# Substitutions in a minibinder against a HEAT repeat protein

The target, a HEAT repeat protein from Planctomycetota: MTVDQLVKELLSDEPTRRLTAADDLSRRGPEALPATAALVQACSDPALRDLCVGALEELGPPPTDQLPQLAELAKVKQLDVAYWAATLLGRAGSAAAAYAGVLEDLAGDASTPEAVRNRAAWALRKVRSN

The starting 81-residue minibinder: SLEEVARELSREELLAFLRGFREVRKAMRNGGEEAARRALEEVSRRVSPRVAEKIREFFEAALRGVPFDRFLFQALLEELE

A model of the two together, with the target as the first chain:
């Protein structure tokens, strides 16, 4: 099954298909890069979270065409989703400079959990760095 | 706790701990407790006895269901790597 097909399975409405896709993606290492935003989104599901985080740990900078989606995911009111979206924006470095405002808002909002605020601050430094 | 480990270990030791425990966590995730124990043995041969002891402590705590600060863990890896 291709990574593109696994992304569709990861986002399906069938729990067993989601779990199987997350497991497969978690074993692919850097090959799973096209699934970046989908993996971040899937972190909202506790049953998938450990597998999705495992996959994300092995990825590098996200695909540039996924940065707008990652910026929206950073605003989601789920701790792991927001944390990992901020992490991936930071991994993108200056390519994500357009999203510095999203990161500033997260880092400065007292209602945002501390882990997300700190990650957003880190990411802000990365996107402004050359 | 992870905060205590981060204060106690040198930079080099801390990085070895973080990388080693990441290997054990990956093995647990993909192959269960038996795979994790094999990974722990392998990592323990590559790091100092002090670092190996800390990795074992966290692994054993995880088996008992004791949570650790997963966000601090990732933040330290991103900072030091």

The site lay on the target's helices. Binder helix 2 faced target R27, L51, E57 and E58, while helix 5 faced L79, D80, Y83, W84, R119 and W122. All structures and effects here came from a prediction model, and real binding may differ.

Each candidate was made from, and compared with, the reference: the best design up to that point. Substituted positions are always the binder's.

## E to Q at position 78

For this binder, E to Q at position 78 was predicted to hinder binding. The glutamine still lay against target R119 and W122, but lacked the charge for the glutamate's salt bridge to R91, a likely reason for the decline.

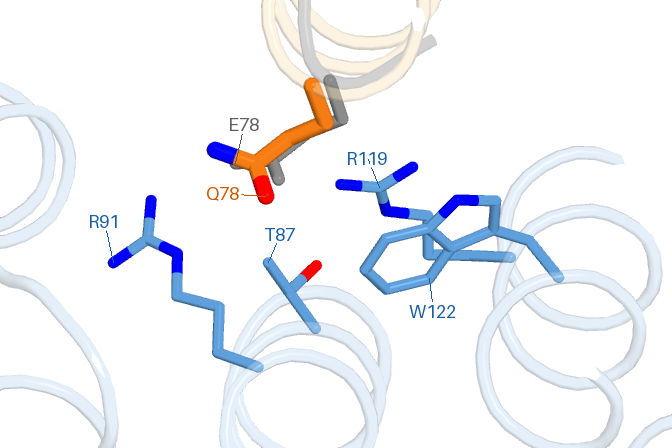
E to Q at position 78, with the old side chain gray, the new one orange, and target R91, R119 and W122 blue. Only one of the repeated predictions is pictured each time, with dashes for its possible hydrogen bonds; the text goes by what most predictions agree on, which may be fewer bonds.

## K to Y at position 26

The model's result for K to Y at position 26 was greatly impaired binding. The lysine had formed a salt bridge with target E58, which a bulky, neutral tyrosine could not reproduce. No reliable pose emerged.

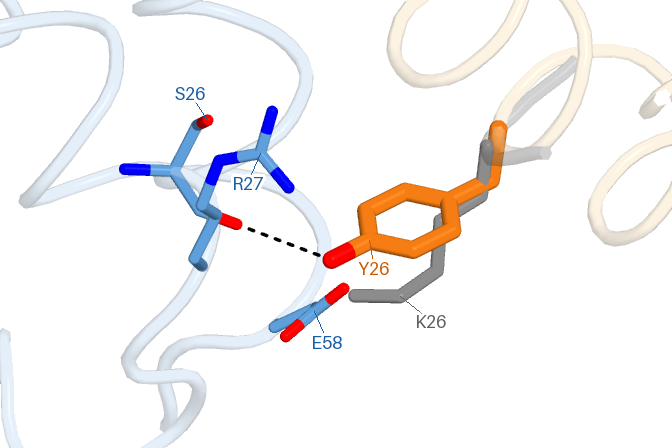
K to Y at position 26, with target R27 and E58.

## R to F at position 70

With R to F at position 70, the predicted hold became much looser. The arginine had paired with target D80 despite the like charge of nearby R49. Phenylalanine offered the acid no partner, which may explain why the binder could not be placed with confidence.

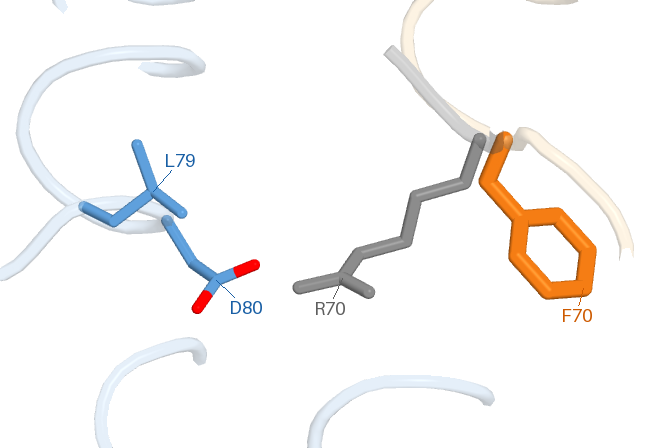
R to F at position 70, with target L79 and D80.

## R to E at position 25 and E to D at position 78

Together, R to E at position 25 and E to D at position 78 made little difference to predicted binding. Position 25 exchanged a salt bridge with target E57 for a like-charge encounter, and binder R70 lost its bridge to D80. The new aspartate, however, bridged both target R91 and R119, perhaps offsetting these losses. The reference was kept.

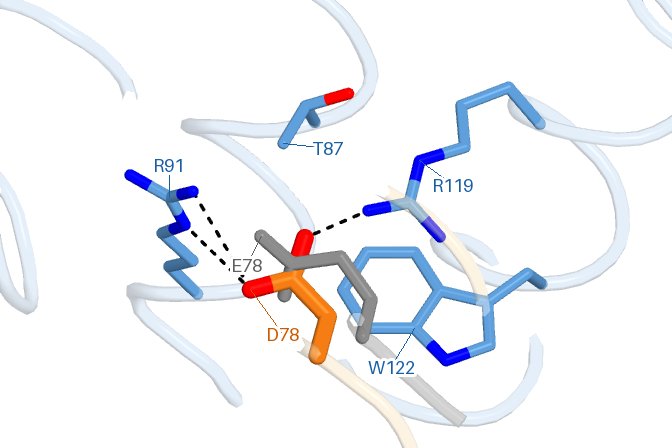
E to D at position 78, with target R91, R119 and W122.

## R to N at position 22 and N to Q at position 30

R to N at position 22 with N to Q at position 30 was predicted to help binding. Locally, little changed: position 22 still grazed target E57, and position 30 kept its backbone hydrogen bond with R27. Elsewhere, binder R29 traded packing for a salt bridge to E57, and binder Q74 gained hydrogen bonds to Y83 and R119. The benefit may therefore have been indirect. This candidate became the reference.

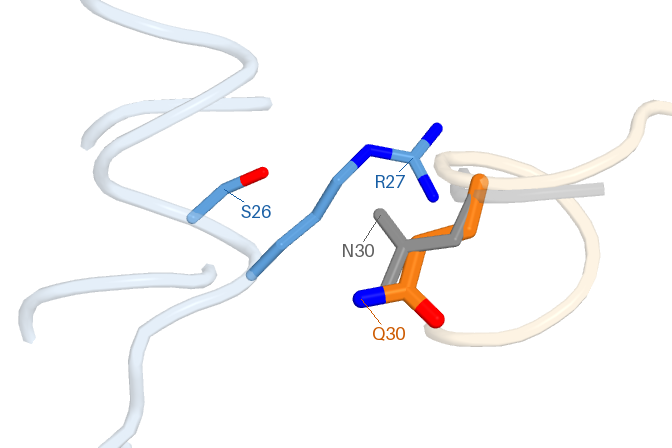
N to Q at position 30, with target S26 and R27.

## Q to S at position 74, A to D at position 75 and E to T at position 78

For Q to S at position 74, A to D at position 75 and E to T at position 78, the model returned improved binding. The serine retained only packing against target Y83. Where alanine had made scant contact, aspartate hydrogen-bonded to Y83 and formed a salt bridge with R119. The threonine gave up bridges to R91 and R119, but hydrogen-bonded to R119 and rested against W122. The negative charge had in effect moved one helical turn, although no single substitution could be credited. All three were carried forward.

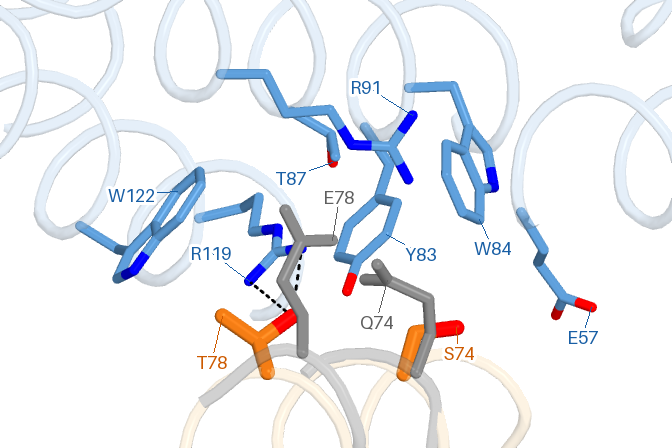
Q to S at position 74 and E to T at position 78, with target Y83, W84, R119 and W122.

## N to R at position 22

After N to R at position 22, the predicted hold was tighter. The asparagine had by now formed a hydrogen bond with target E57, whereas the restored arginine only brushed it, so direct contacts did not explain the gain. Longer-range attraction to the acid may have contributed. This candidate became the reference.

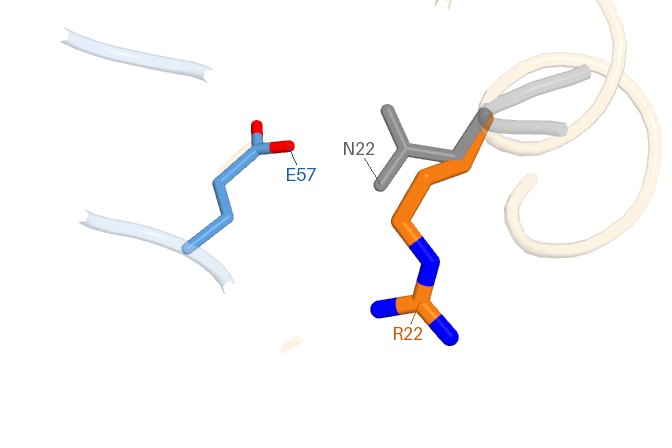
N to R at position 22, with target E57.

## R to A at position 25 and R to M at position 70

R to A at position 25 with R to M at position 70 made predicted binding far weaker. Position 25 lost its faint contact with target E57, while the methionine gave up the D80 salt bridge and merely skimmed V53 and E57. Removing two positive charges from beside target acids was a plausible cause.

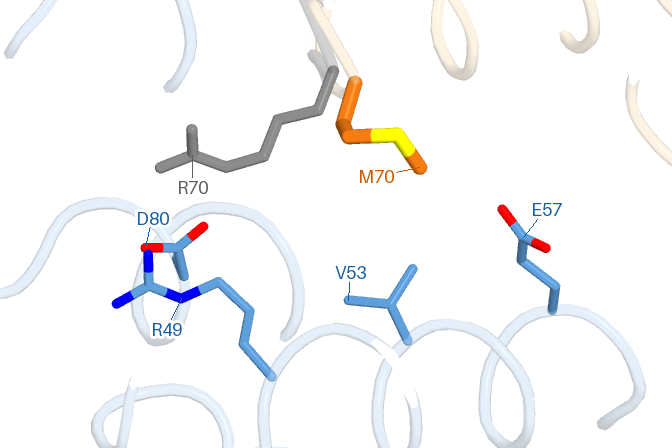
R to M at position 70, with target V53, E57 and D80.

## S to Q at position 74

S to Q at position 74 was expected to help binding. Serine had reached only target Y83; the longer glutamine lay against Y83, W84 and E57 and hydrogen-bonded to E57. This reversal suggested that the earlier triple substitution had owed its gain to positions 75 and 78, singly or together. The candidate became the reference.

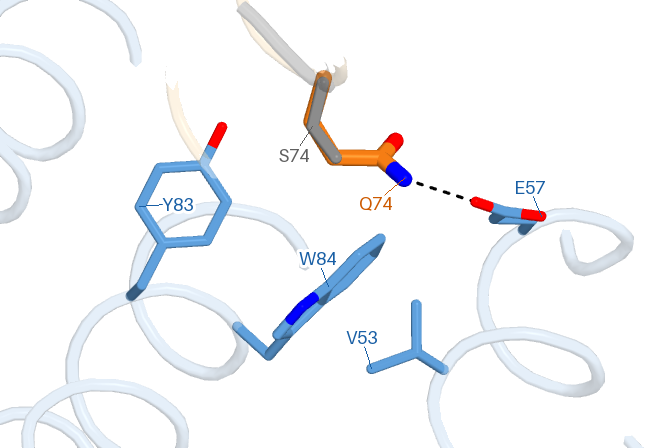
S to Q at position 74, with target E57, Y83 and W84.

## R to K at position 22, F to S at position 71 and D to N at position 75

The prediction for R to K at position 22, F to S at position 71 and D to N at position 75 was severely impaired binding, with no dependable pose. Position 22 kept its charge. However, serine lacked the ring that had nestled against target L79, D80, Y83 and A115, and asparagine lacked the charge that had paired with R119. Either loss could have mattered.

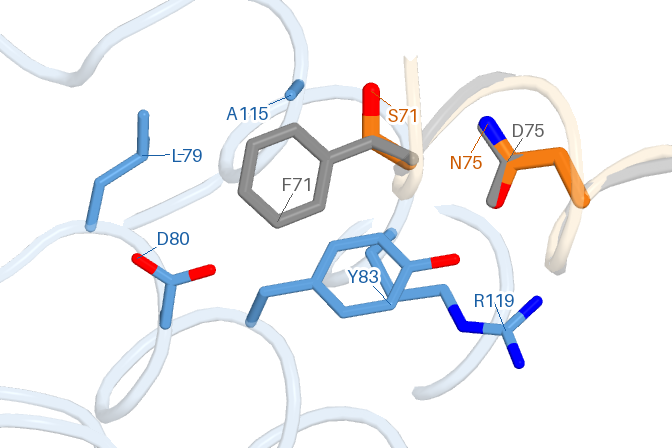
F to S at position 71 and D to N at position 75, overlaid on the reference's pose, with target L79, Y83, A115 and R119.

## F to R at position 71 and D to I at position 75

With F to R at position 71 and D to I at position 75, the modelled hold was far looser. The binder's placement again became uncertain. The chemistry seemed mismatched twice: a charge replaced the ring on a largely nonpolar patch, and a hydrocarbon replaced the acid beside target R119.

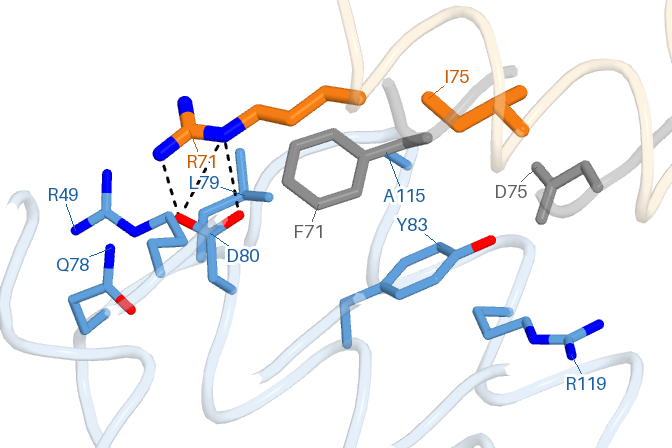
F to R at position 71 and D to I at position 75, with target L79, Y83, A115 and R119.

## R to P at position 70

R to P at position 70 made predicted binding much weaker. The bridge to target D80 vanished with no lasting contact in its place, and binder Q74 lost touch with E57. Proline, which lacks a backbone NH, may also have disturbed helix 5.

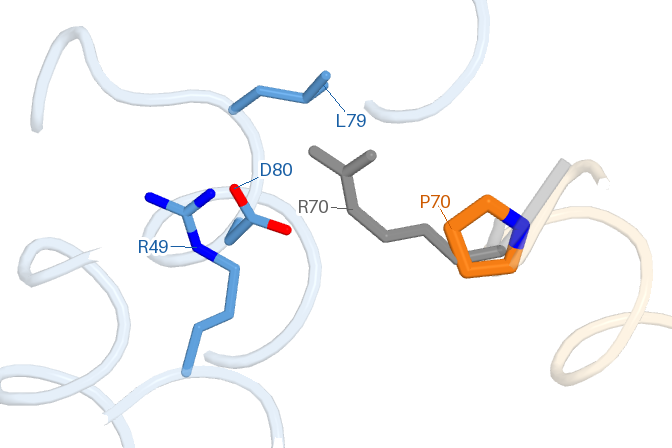
R to P at position 70, with target R49 and D80.

## R to I at position 25

R to I at position 25 was predicted to hinder binding. The arginine had lightly touched target D50 and E57; isoleucine made no persistent contact, and new polar contacts from binder R29 did not compensate. Positive charge probably suited this acidic patch, although the earlier glutamate had been tolerated alongside a second substitution.

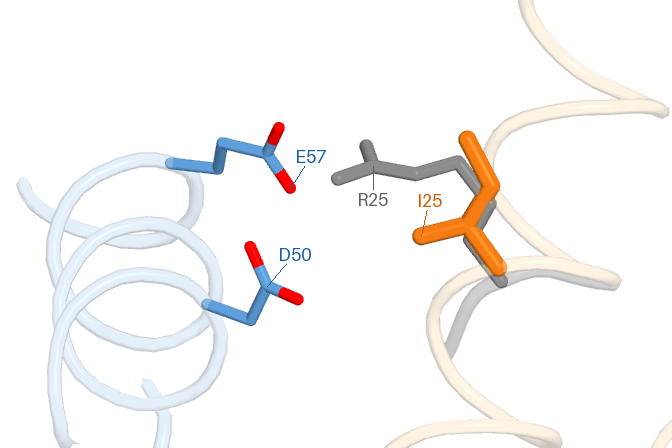
R to I at position 25, with target D50 and E57.

## R to K at position 70

The model's result for R to K at position 70 was impaired binding. Lysine preserved the charge but not the bridge to target D80, and binder R29 and Q74 also lost contacts. Arginine's reach and forked guanidinium group apparently mattered as well as its charge.

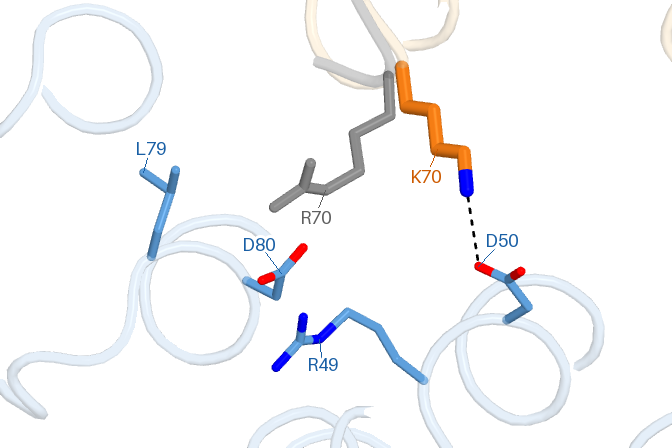
R to K at position 70, with target R49 and D80.

## F to K at position 73

After F to K at position 73, the predicted hold was much looser. The phenylalanine had hardly met target E57. Lysine formed a salt bridge to it, but binder Q74 lost its own contacts with that acid. The lysine may have competed with Q74, or the ring may have supported the binder's fold.

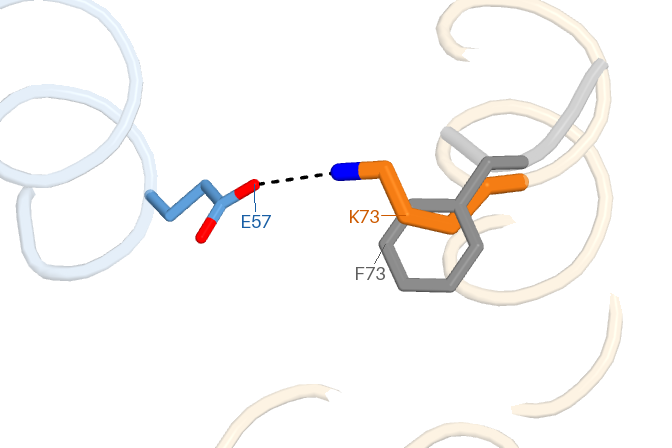
F to K at position 73, with target E57.

## R to K at position 29

R to K at position 29 made predicted binding far weaker. The arginine had lain against target D50 and L51. Lysine stayed against D50 and hydrogen-bonded to its backbone, but lost L51. This small exchange did not fully explain so large a decline.

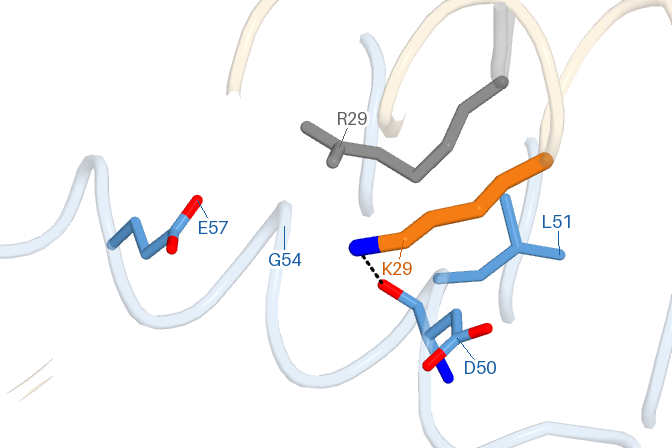
R to K at position 29, with target D50, L51 and E57.

## The final design

The best design was the candidate that restored Q74: SLEEVARELSREELLAFLRGFREVRKAMRQGGEEAARRALEEVSRRVSPRVAEKIREFFEAALRGVPFDRFLFQDLLTELE

It differed from the start by N to Q at position 30, A to D at position 75 and E to T at position 78. Its predicted binding was far better, and its interface was modelled with confidence.

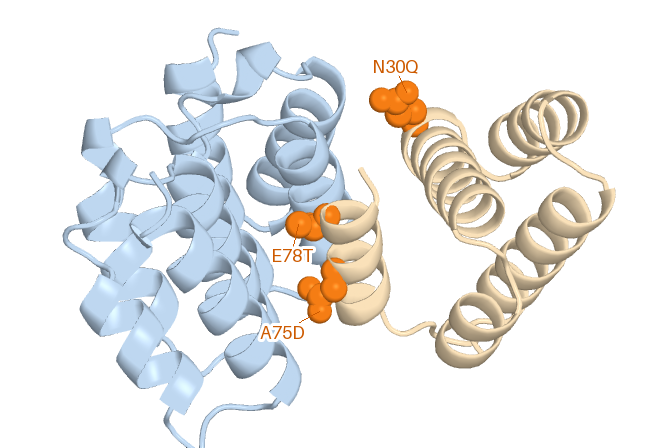
The final complex, with the target pale blue, the binder pale orange and side chains that differ from the start as orange spheres.

## What the target wanted from a binder

On binder helix 2, the predictions favored K26 opposite target E58, R29 against D50 and L51, and Q30 beside R27. Arginines at positions 22 and 25 were also favored near the acids, despite little direct contact.

On helix 5, they favored R70 paired with target D80 and Q74 spanning E57, Y83 and W84. The best design also placed an aromatic ring, F71, on the L79, Y83 and A115 patch, with the acidic D75 and small, polar T78 around R119, although these three were changed only in combinations.

The predictions argued against tyrosine at position 26, lysine at position 73, and replacing F71 and D75 together. They also disfavored exchanging R29 or R70 even for lysine: preserving a charge was no guarantee of preserving predicted binding.